Recognition of a DUF4880 domain by a nanobody

A binder for this small DUF4880 domain-containing protein from Burkholderiales faces a mixed chemical problem. The target's helices present tryptophans and leucines alongside polar and charged side chains, and the adjoining loops add acids and exposed backbone. A partner must cover the greasy surface without stranding polar groups that water would otherwise satisfy.

Target sequence: MTQEQDDPIWSTAWQWVQREYDHESFDARARAEMTAWLLADPLHRKAYDRAARLWLLAGLVPPAATE

Starting nanobody: DVQLVESGGGLVQPGGSLRLSCAYSGSGSTLARMDWYRQAPGKERELVAGIMPRLRPSADSTNYADSVKGRFTISRDSAKNTVYLQMNSLKPEDTAVYYCNARVVANRELYDYWGQGTQVTVSS

Backbone model:
Amino acid sequence: MTQEQDDPIWSTAWQWVQREYDHESFDARARAEMTAWLLADPLHRKAYDRAARLWLLAGLVPPAATE
Amino acid sequence: DVQLVESGGGLVQPGGSLRLSCAYSGSGSTLARMDWYRQAPGKERELVAGIMPRLRPSADSTNYADSVKGRFTISRDSAKNTVYLQMNSLKPEDTAVYYCNARVVANRELYDYWGQGTQVTVSS
């Protein structure tokens, strides 16, 4: 099953994580904008924290990299 | 649900080229990472190349196994949700079944999906 989720808070959080990781283009204005968004709603912070963790996990080790 | 469709394998002579494709589909999910693996007869499955999409394709993060560096290039077409593996200067030791693996985010969770594999044979 499963339902695919259309979730604008999640989509925004995921985009912020991606932008933040792109160090060359993530300037002080972008960080201020992200911070304001995070502070606007506790649900925004929860989504961001989850997205950041999933981003890190996806980048660590591919699932079948070893024997 | 996510589906992966691999294509582009075949028989080629040493020094030749092939381009593998892995088409990703899945409404409401986001591709976090795509990797190509290969498994030659009698050997363990090994990572060949990986790509982590960024907001701009020019900023995509890529990685390669030492044995293919300089010969293989992983890339993507975000408009088509497709990841490519361009294989140049192929050698007999590149003969293997090539698999794509996708890590996707759906429902705020991370899932792994595997393709069925496509055969690449490099033989004179």

Residues are numbered sequentially along each chain, with no antibody numbering scheme. Every mutation is in the nanobody, and each step is compared with the incumbent, the best design so far. All structures and binding effects here are computed estimates that await experimental testing.

Step 1. Leu55Tyr/Arg56Lys changes two CDR2 residues: a leucine resting on the target's Gln18 and Arg19, and an arginine paired with its Asp22. The variant outperforms the starting design in silico and becomes the incumbent. Tyr55 extends the packing to the target's Gln15, while Lys56 gives up the salt bridge and only grazes Ser25. The broader ring may cover the helix better, although the two mutations are not tested separately.

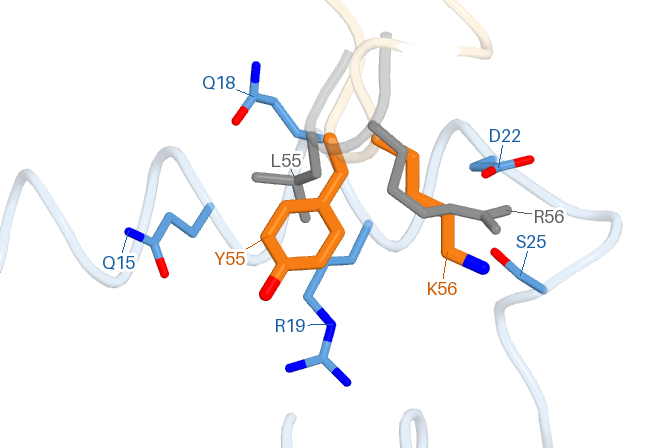
Leu55Tyr/Arg56Lys near the target's Gln15, Gln18, Arg19, Asp22 and Ser25, with old side chains gray, new ones orange and target residues blue. Throughout, dashed lines are the polar contacts of just the one model drawn; only those that persist from model to model count as bonds in the text.

Step 2. Thr30Arg lengthens a CDR1 residue that lies against the target's Trp14. It scores below the incumbent and is set aside. The arginine keeps that contact and adds a hydrogen bond to the target's Ser11, while the binder's Met52 loses its contact with Ala58 and its Arg103 gains one. These exchanges do not clearly explain the decline.

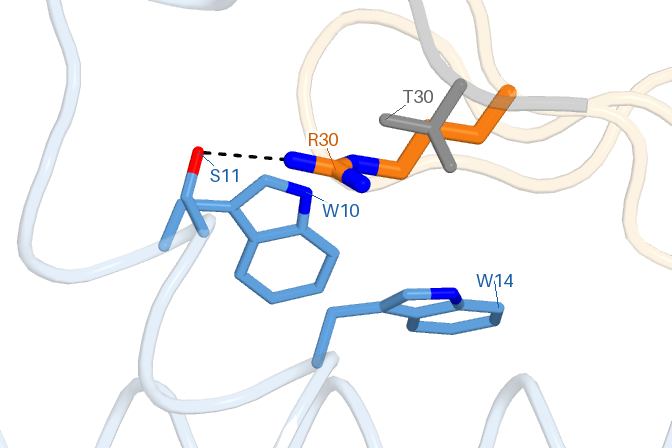
Thr30Arg with the target's Trp10, Ser11 and Trp14.

Step 3. Thr30Arg/Arg54Tyr/Ala106Ser again replaces the threonine on the target's Trp14, along with a CDR2 arginine that touches Tyr21 and pairs with Asp22, and a CDR3 alanine with no steady contact. The combination is predicted to boost binding, and all three mutations are carried forward. Tyr54 packs against the target's Gln18, Tyr21, Asp22 and Trp55, and the neighboring binder residue Tyr55 gains hydrogen bonds to Gln18 and Asp22. Arg30 bonds to the target's Ser11, and Ser106 makes no lasting contact. Since Arg30 alone did not help, the new ring is the likeliest contributor.

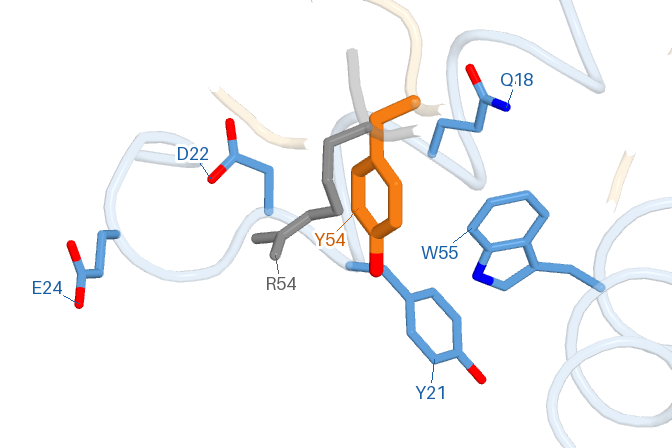
Arg54Tyr among the target's Gln18, Tyr21, Asp22, Glu24 and Trp55.

Step 4. Gly28Ile/Tyr54Trp/Arg108Gly alters a glycine that brushes the target's Gln5, the newly installed tyrosine, and a CDR3 arginine. That arginine forms a salt bridge with the target's Asp7, lies on Trp10 and makes a backbone hydrogen bond to Arg50. The variant underperforms badly in silico, and no reliable binding pose emerges. Losing the arginine side chain or crowding position 54 could each be responsible.

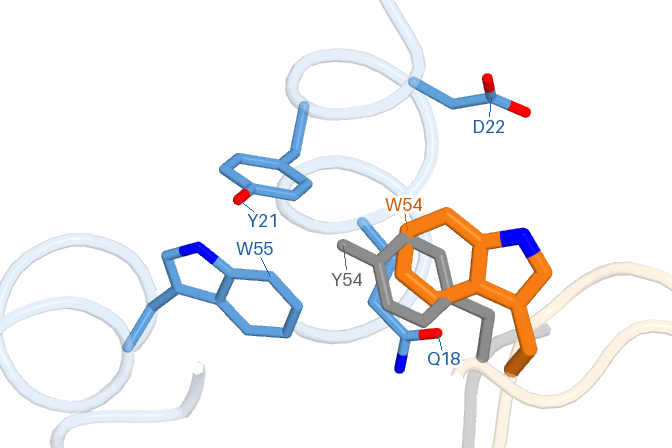
Tyr54Trp with the target's Gln18, Tyr21, Asp22 and Trp55.

Step 5. Arg33Tyr/Tyr54Ala/Arg108Trp replaces a CDR1 arginine touching the target's Val61, the ring beside its Tyr21 and Trp55, and the partner of its Asp7. The change is computed to be strongly unfavorable, and the model cannot place the nanobody with confidence. Alanine is too short to span the tyrosine's site and tryptophan cannot form a salt bridge, so two separate patches may suffer.

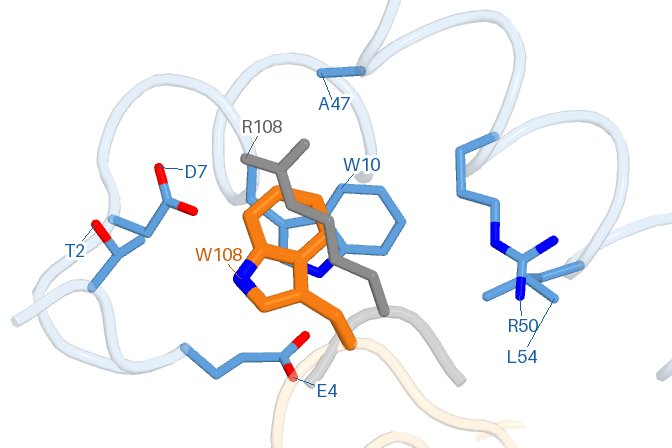
Arg108Trp, laid onto the earlier design's pose, with the target's Thr2, Glu4, Asp7, Trp10, Ala47, Arg50 and Leu54.

Step 6. Ala32Pro acts on a single small CDR1 residue packed against the target's Trp14. The mutant scores far below the incumbent and has no dependable pose. Proline removes a backbone NH and restricts the chain, which probably distorts a loop that lies close against the indole ring.

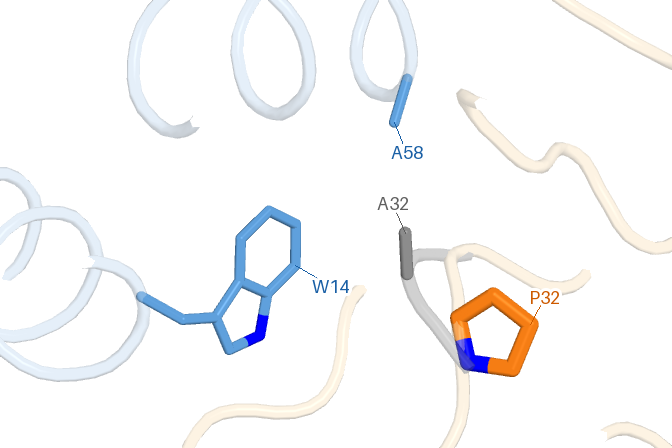
Ala32Pro, laid onto the earlier design's pose, beside the target's Trp14 and Ala58.

Step 7. Ala32Leu/Tyr54Ile puts branched aliphatic side chains in place of the alanine on the target's Trp14 and the tyrosine contacting Gln18, Tyr21, Asp22 and Trp55. The pair is predicted to diminish binding sharply, leaving the arrangement of the complex uncertain. Leucine may be too large for its place, and isoleucine lacks the ring's flat face and reach.

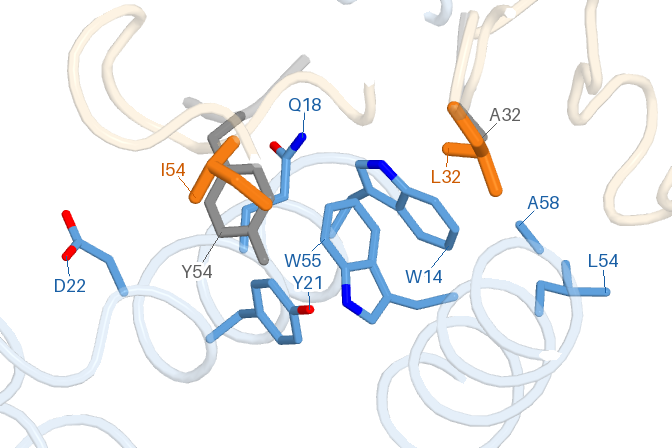
Ala32Leu/Tyr54Ile with the target's Trp14, Gln18, Tyr21, Asp22, Leu54, Trp55 and Ala58.

Step 8. Ser27Asn/Tyr55Asp/Val105Leu involves a serine marginally touching the target's Gln5, the tyrosine hydrogen-bonded to Gln18 and Asp22, and a valine seated on Trp10, Trp14 and Leu54. In silico the variant underperforms by a wide margin, with no convincing docked structure. Aspartate would remove ring packing and bring negative charge near the target's Asp22, though the larger leucine could also interfere.

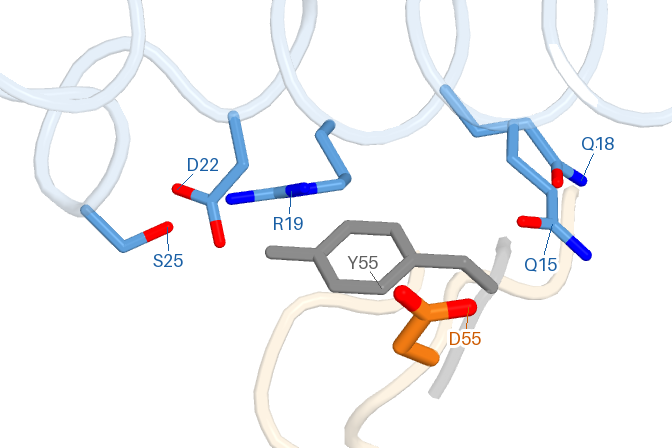
Tyr55Asp near the target's Gln15, Gln18, Arg19, Asp22 and Ser25.

Step 9. Arg103His/Arg108Asn/Glu109Leu changes three charged CDR3 residues. Arg103 hydrogen-bonds to the target's backbone at Ala58 and Leu60, while Arg108 and Glu109 pair with its Asp7 and Arg50, respectively. The result is computed to be highly unfavorable, and no pose is trustworthy. Neither salt bridge can survive these mutations, and histidine may fall short of the backbone carbonyls.

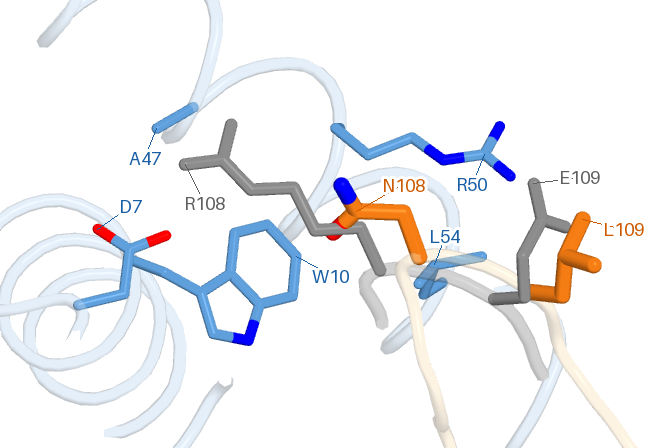
Arg108Asn/Glu109Leu, laid onto the earlier design's pose, with the target's Asp7, Trp10, Ala47, Arg50 and Leu54.

Step 10. Pro53Asn/Ser106Ala/Arg108Leu replaces a CDR2 proline whose backbone bonds to the target's Gln18, a serine without steady contacts, and the arginine spanning Asp7 and Trp10. This design scores well below the incumbent and finds no settled position on the target. Leucine could mimic arginine's hydrocarbon stem but not its charge; an altered CDR2 shape is another possible cause.

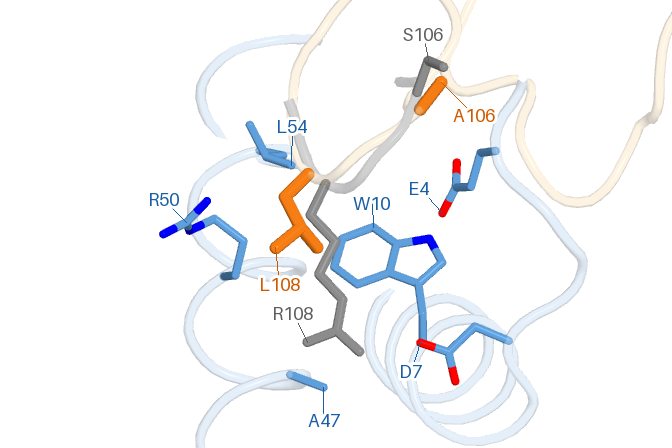
Ser106Ala/Arg108Leu with the target's Glu4, Asp7, Trp10, Ala47, Arg50 and Leu54.

Step 11. Tyr55Pro/Arg108Ile/Leu110Ala mutates the tyrosine lying along the target's Gln15, Gln18, Arg19 and Asp22, the arginine paired with Asp7, and a leucine resting on Leu57 and Ala58. Predicted binding is greatly diminished, and the pose is unresolved. Each mutation removes packing surface or charge, so the loss cannot be assigned to one site.

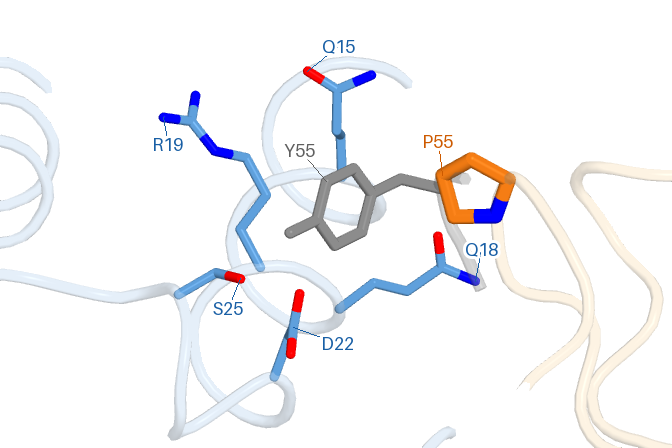
Tyr55Pro, laid onto the earlier design's pose, with the target's Gln15, Gln18, Arg19, Asp22 and Ser25.

Step 12. Tyr54Arg restores the original residue in place of the ring that packs on the target's Gln18, Tyr21, Asp22 and Trp55. The reversion scores far below the incumbent. Arginine regains its salt bridge to the target's Asp22 and bonds to the Tyr21 backbone, but no longer packs on Gln18 or Trp55. The binder's Tyr55 also loses its hydrogen bonds to Gln18 and Asp22. This single mutation isolates the value of Tyr54, whose packing and support of its neighbor apparently outweigh an ion pair.

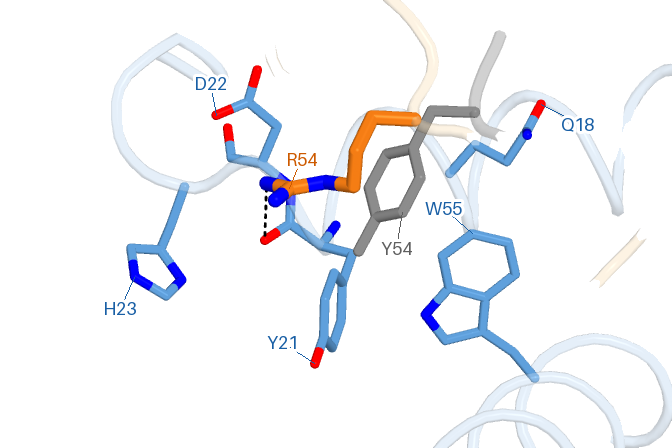
Tyr54Arg with the target's Gln18, Tyr21, Asp22, His23 and Trp55.

Step 13. Tyr54Val exchanges the same ring, with its contacts to the target's Gln18, Tyr21, Asp22 and Trp55, for a compact hydrophobe. The mutation is computed to be very unfavorable. Valine still touches the target's Tyr21 and Trp55 but misses Gln18 and Asp22, and the binder's Tyr55 again loses its hydrogen bonds. Hydrophobicity alone seems insufficient: the site appears to need a side chain that spans both its aromatic and polar parts.

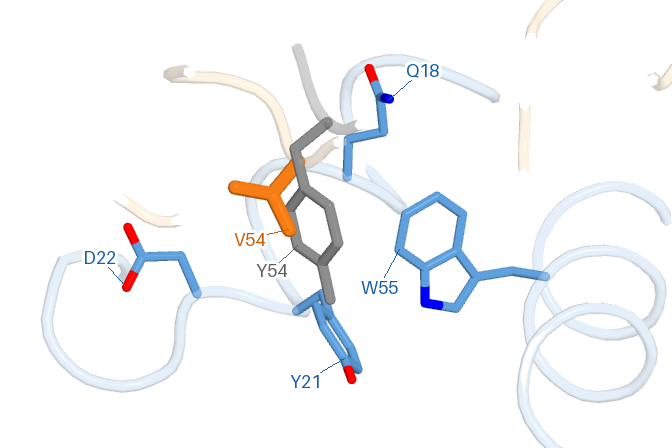
Tyr54Val with the target's Gln18, Tyr21, Asp22 and Trp55.

Step 14. Ser27Leu/Pro53Gly changes the serine at the fringe of the target's Gln5 and the proline whose backbone bonds to Gln18. The variant heavily underperforms in silico and yields no credible complex. Glycine may leave CDR2 too flexible, but an effect of the leucine on CDR1 cannot be excluded.

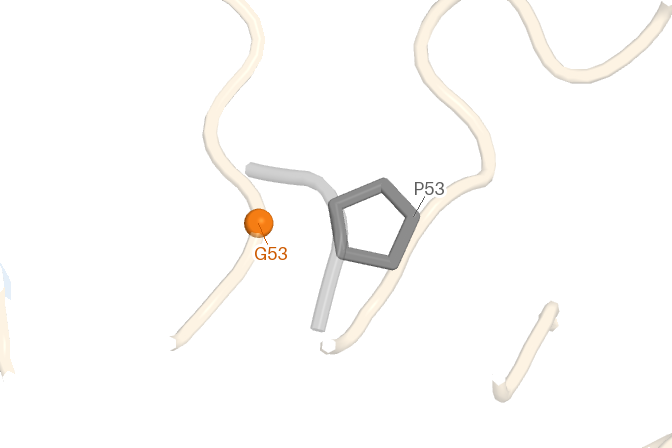
Pro53Gly, with no target residue near enough to be drawn.

Step 15. Arg30Tyr/Ala32Ser/Ser106Asp replaces the arginine on the target's Ser11 and Trp14, the alanine also on Trp14, and the serine with no regular partner. Together they are predicted to diminish binding substantially. Tyr30 retains the Ser11 bond and packs on the target's Trp10 and Trp14, Ser32 still meets Trp14, and Asp106 finds no steady contact. In CDR2, Met52 loses the target's Ala58 and Pro53 its bond to Gln18. A hydroxyl against the indole may be costly, but the contacts poorly explain so large a drop.

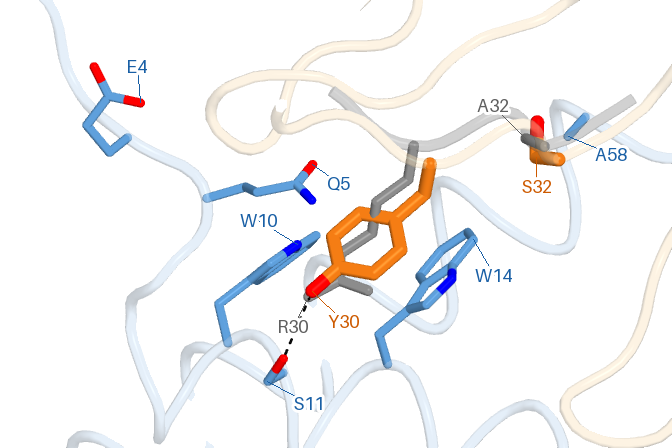
Arg30Tyr/Ala32Ser with the target's Glu4, Gln5, Trp10, Ser11, Trp14 and Ala58.

Step 16. Asp35Pro/Asn107Ala/Arg108Lys alters an aspartate that skims the target's Val61, an asparagine without stable contacts, and the arginine engaging Asp7, Trp10 and Arg50. The design scores far below the incumbent, with no secure pose. Lysine keeps the charge but lacks arginine's flat guanidinium group. Proline could equally disrupt the nanobody's own strand, so this does not show that lysine is unsuitable.

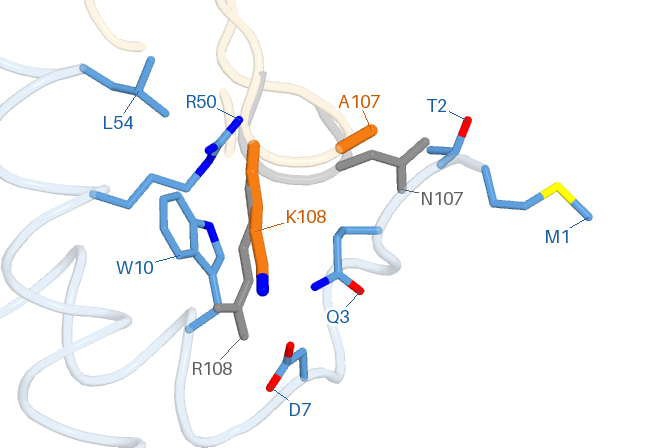
Asn107Ala/Arg108Lys with the target's Met1, Thr2, Gln3, Asp7, Trp10, Arg50 and Leu54.

Step 17. Tyr54Val/Leu110Phe shrinks the ring beside the target's Tyr21 and Trp55 and enlarges the leucine on its Leu57 and Ala58. The combination is computed to be markedly unfavorable, and its binding mode is undetermined. Val54 was already costly alone, and phenylalanine evidently does not compensate.

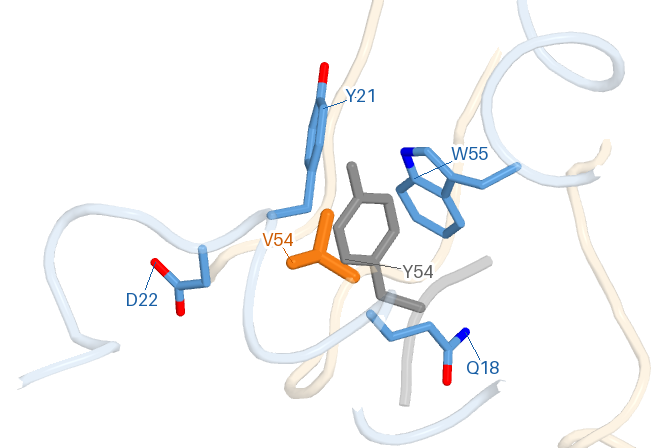
Tyr54Val in this variant, with the target's Gln18, Tyr21, Asp22 and Trp55.

Step 18. Pro53Ile replaces only the proline that makes a backbone hydrogen bond to the target's Gln18. The mutant outperforms the incumbent in silico and takes its place. Isoleucine lacks that bond and makes only glancing contact with the target's Gln18 and Trp55. Elsewhere, the binder's Ala32 gains packing on Trp55, and its framework Tyr37 recovers a contact with Pro62 lost in step 1. The benefit is probably indirect: a branched residue may let the loop resettle without making it as loose as glycine would.

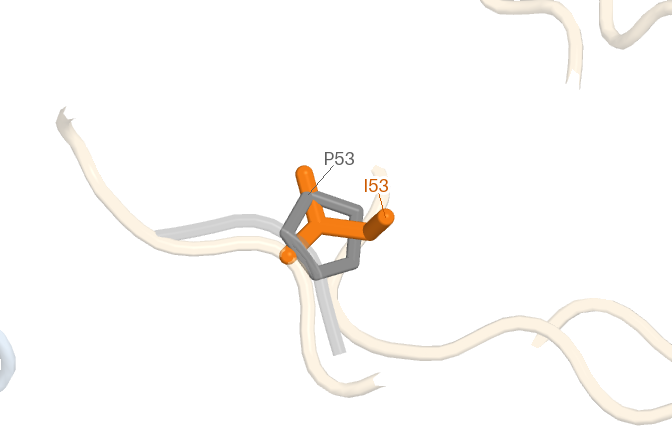
Pro53Ile, with no target residue close enough to appear.

The best design is this last incumbent, which carries Thr30Arg/Pro53Ile/Arg54Tyr/Leu55Tyr/Arg56Lys/Ala106Ser. It scores far above the starting nanobody, and its interface is predicted with moderate confidence.

Final nanobody: DVQLVESGGGLVQPGGSLRLSCAYSGSGSRLARMDWYRQAPGKERELVAGIMIYYKPSADSTNYADSVKGRFTISRDSAKNTVYLQMNSLKPEDTAVYYCNARVVSNRELYDYWGQGTQVTVSS

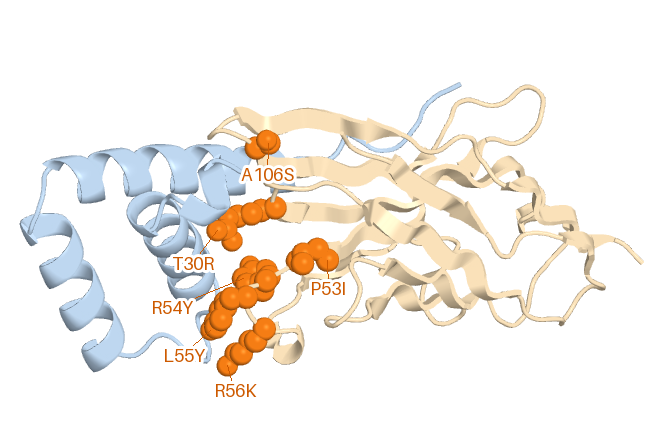
The final complex, with the target pale blue, the nanobody pale orange and the side chains that differ from the start shown as orange spheres.

The predictions favor a pair of tyrosines in CDR2. The evidence is strongest for Tyr54, which spans the target's Gln18, Tyr21, Asp22 and Trp55. Tyr55 covers Gln18 and Arg19 and hydrogen-bonds to Gln18 and Asp22. Isoleucine is preferred to proline at binder position 53, and in the final model Lys56 reaches the target's Asp22 and Ser25.

On the target's hydrophobic face, the favored design keeps modest nonpolar side chains: Ala32 on Trp14 and Trp55, Met52 on Trp55, Ala58 and Gly59, Val105 on Trp14 and Leu54, and Leu110 on Leu57 and Ala58. Around them, the binder's Arg108 and Glu109 pair with the target's Asp7 and Arg50, and its Arg103 bonds to the backbone of Ala58 and Leu60. Every variant lacking Arg108 fares far worse, although none changes it alone, and neither Arg30 nor Ser106 has a demonstrated benefit of its own.

The clearest things to avoid are proline at binder position 32 and arginine or valine at 54. More broadly, the predictions favor keeping the CDR3 charges and judging each side chain by how it seats its neighbors, since an extra hydrogen bond or salt bridge does not by itself ensure better computed binding.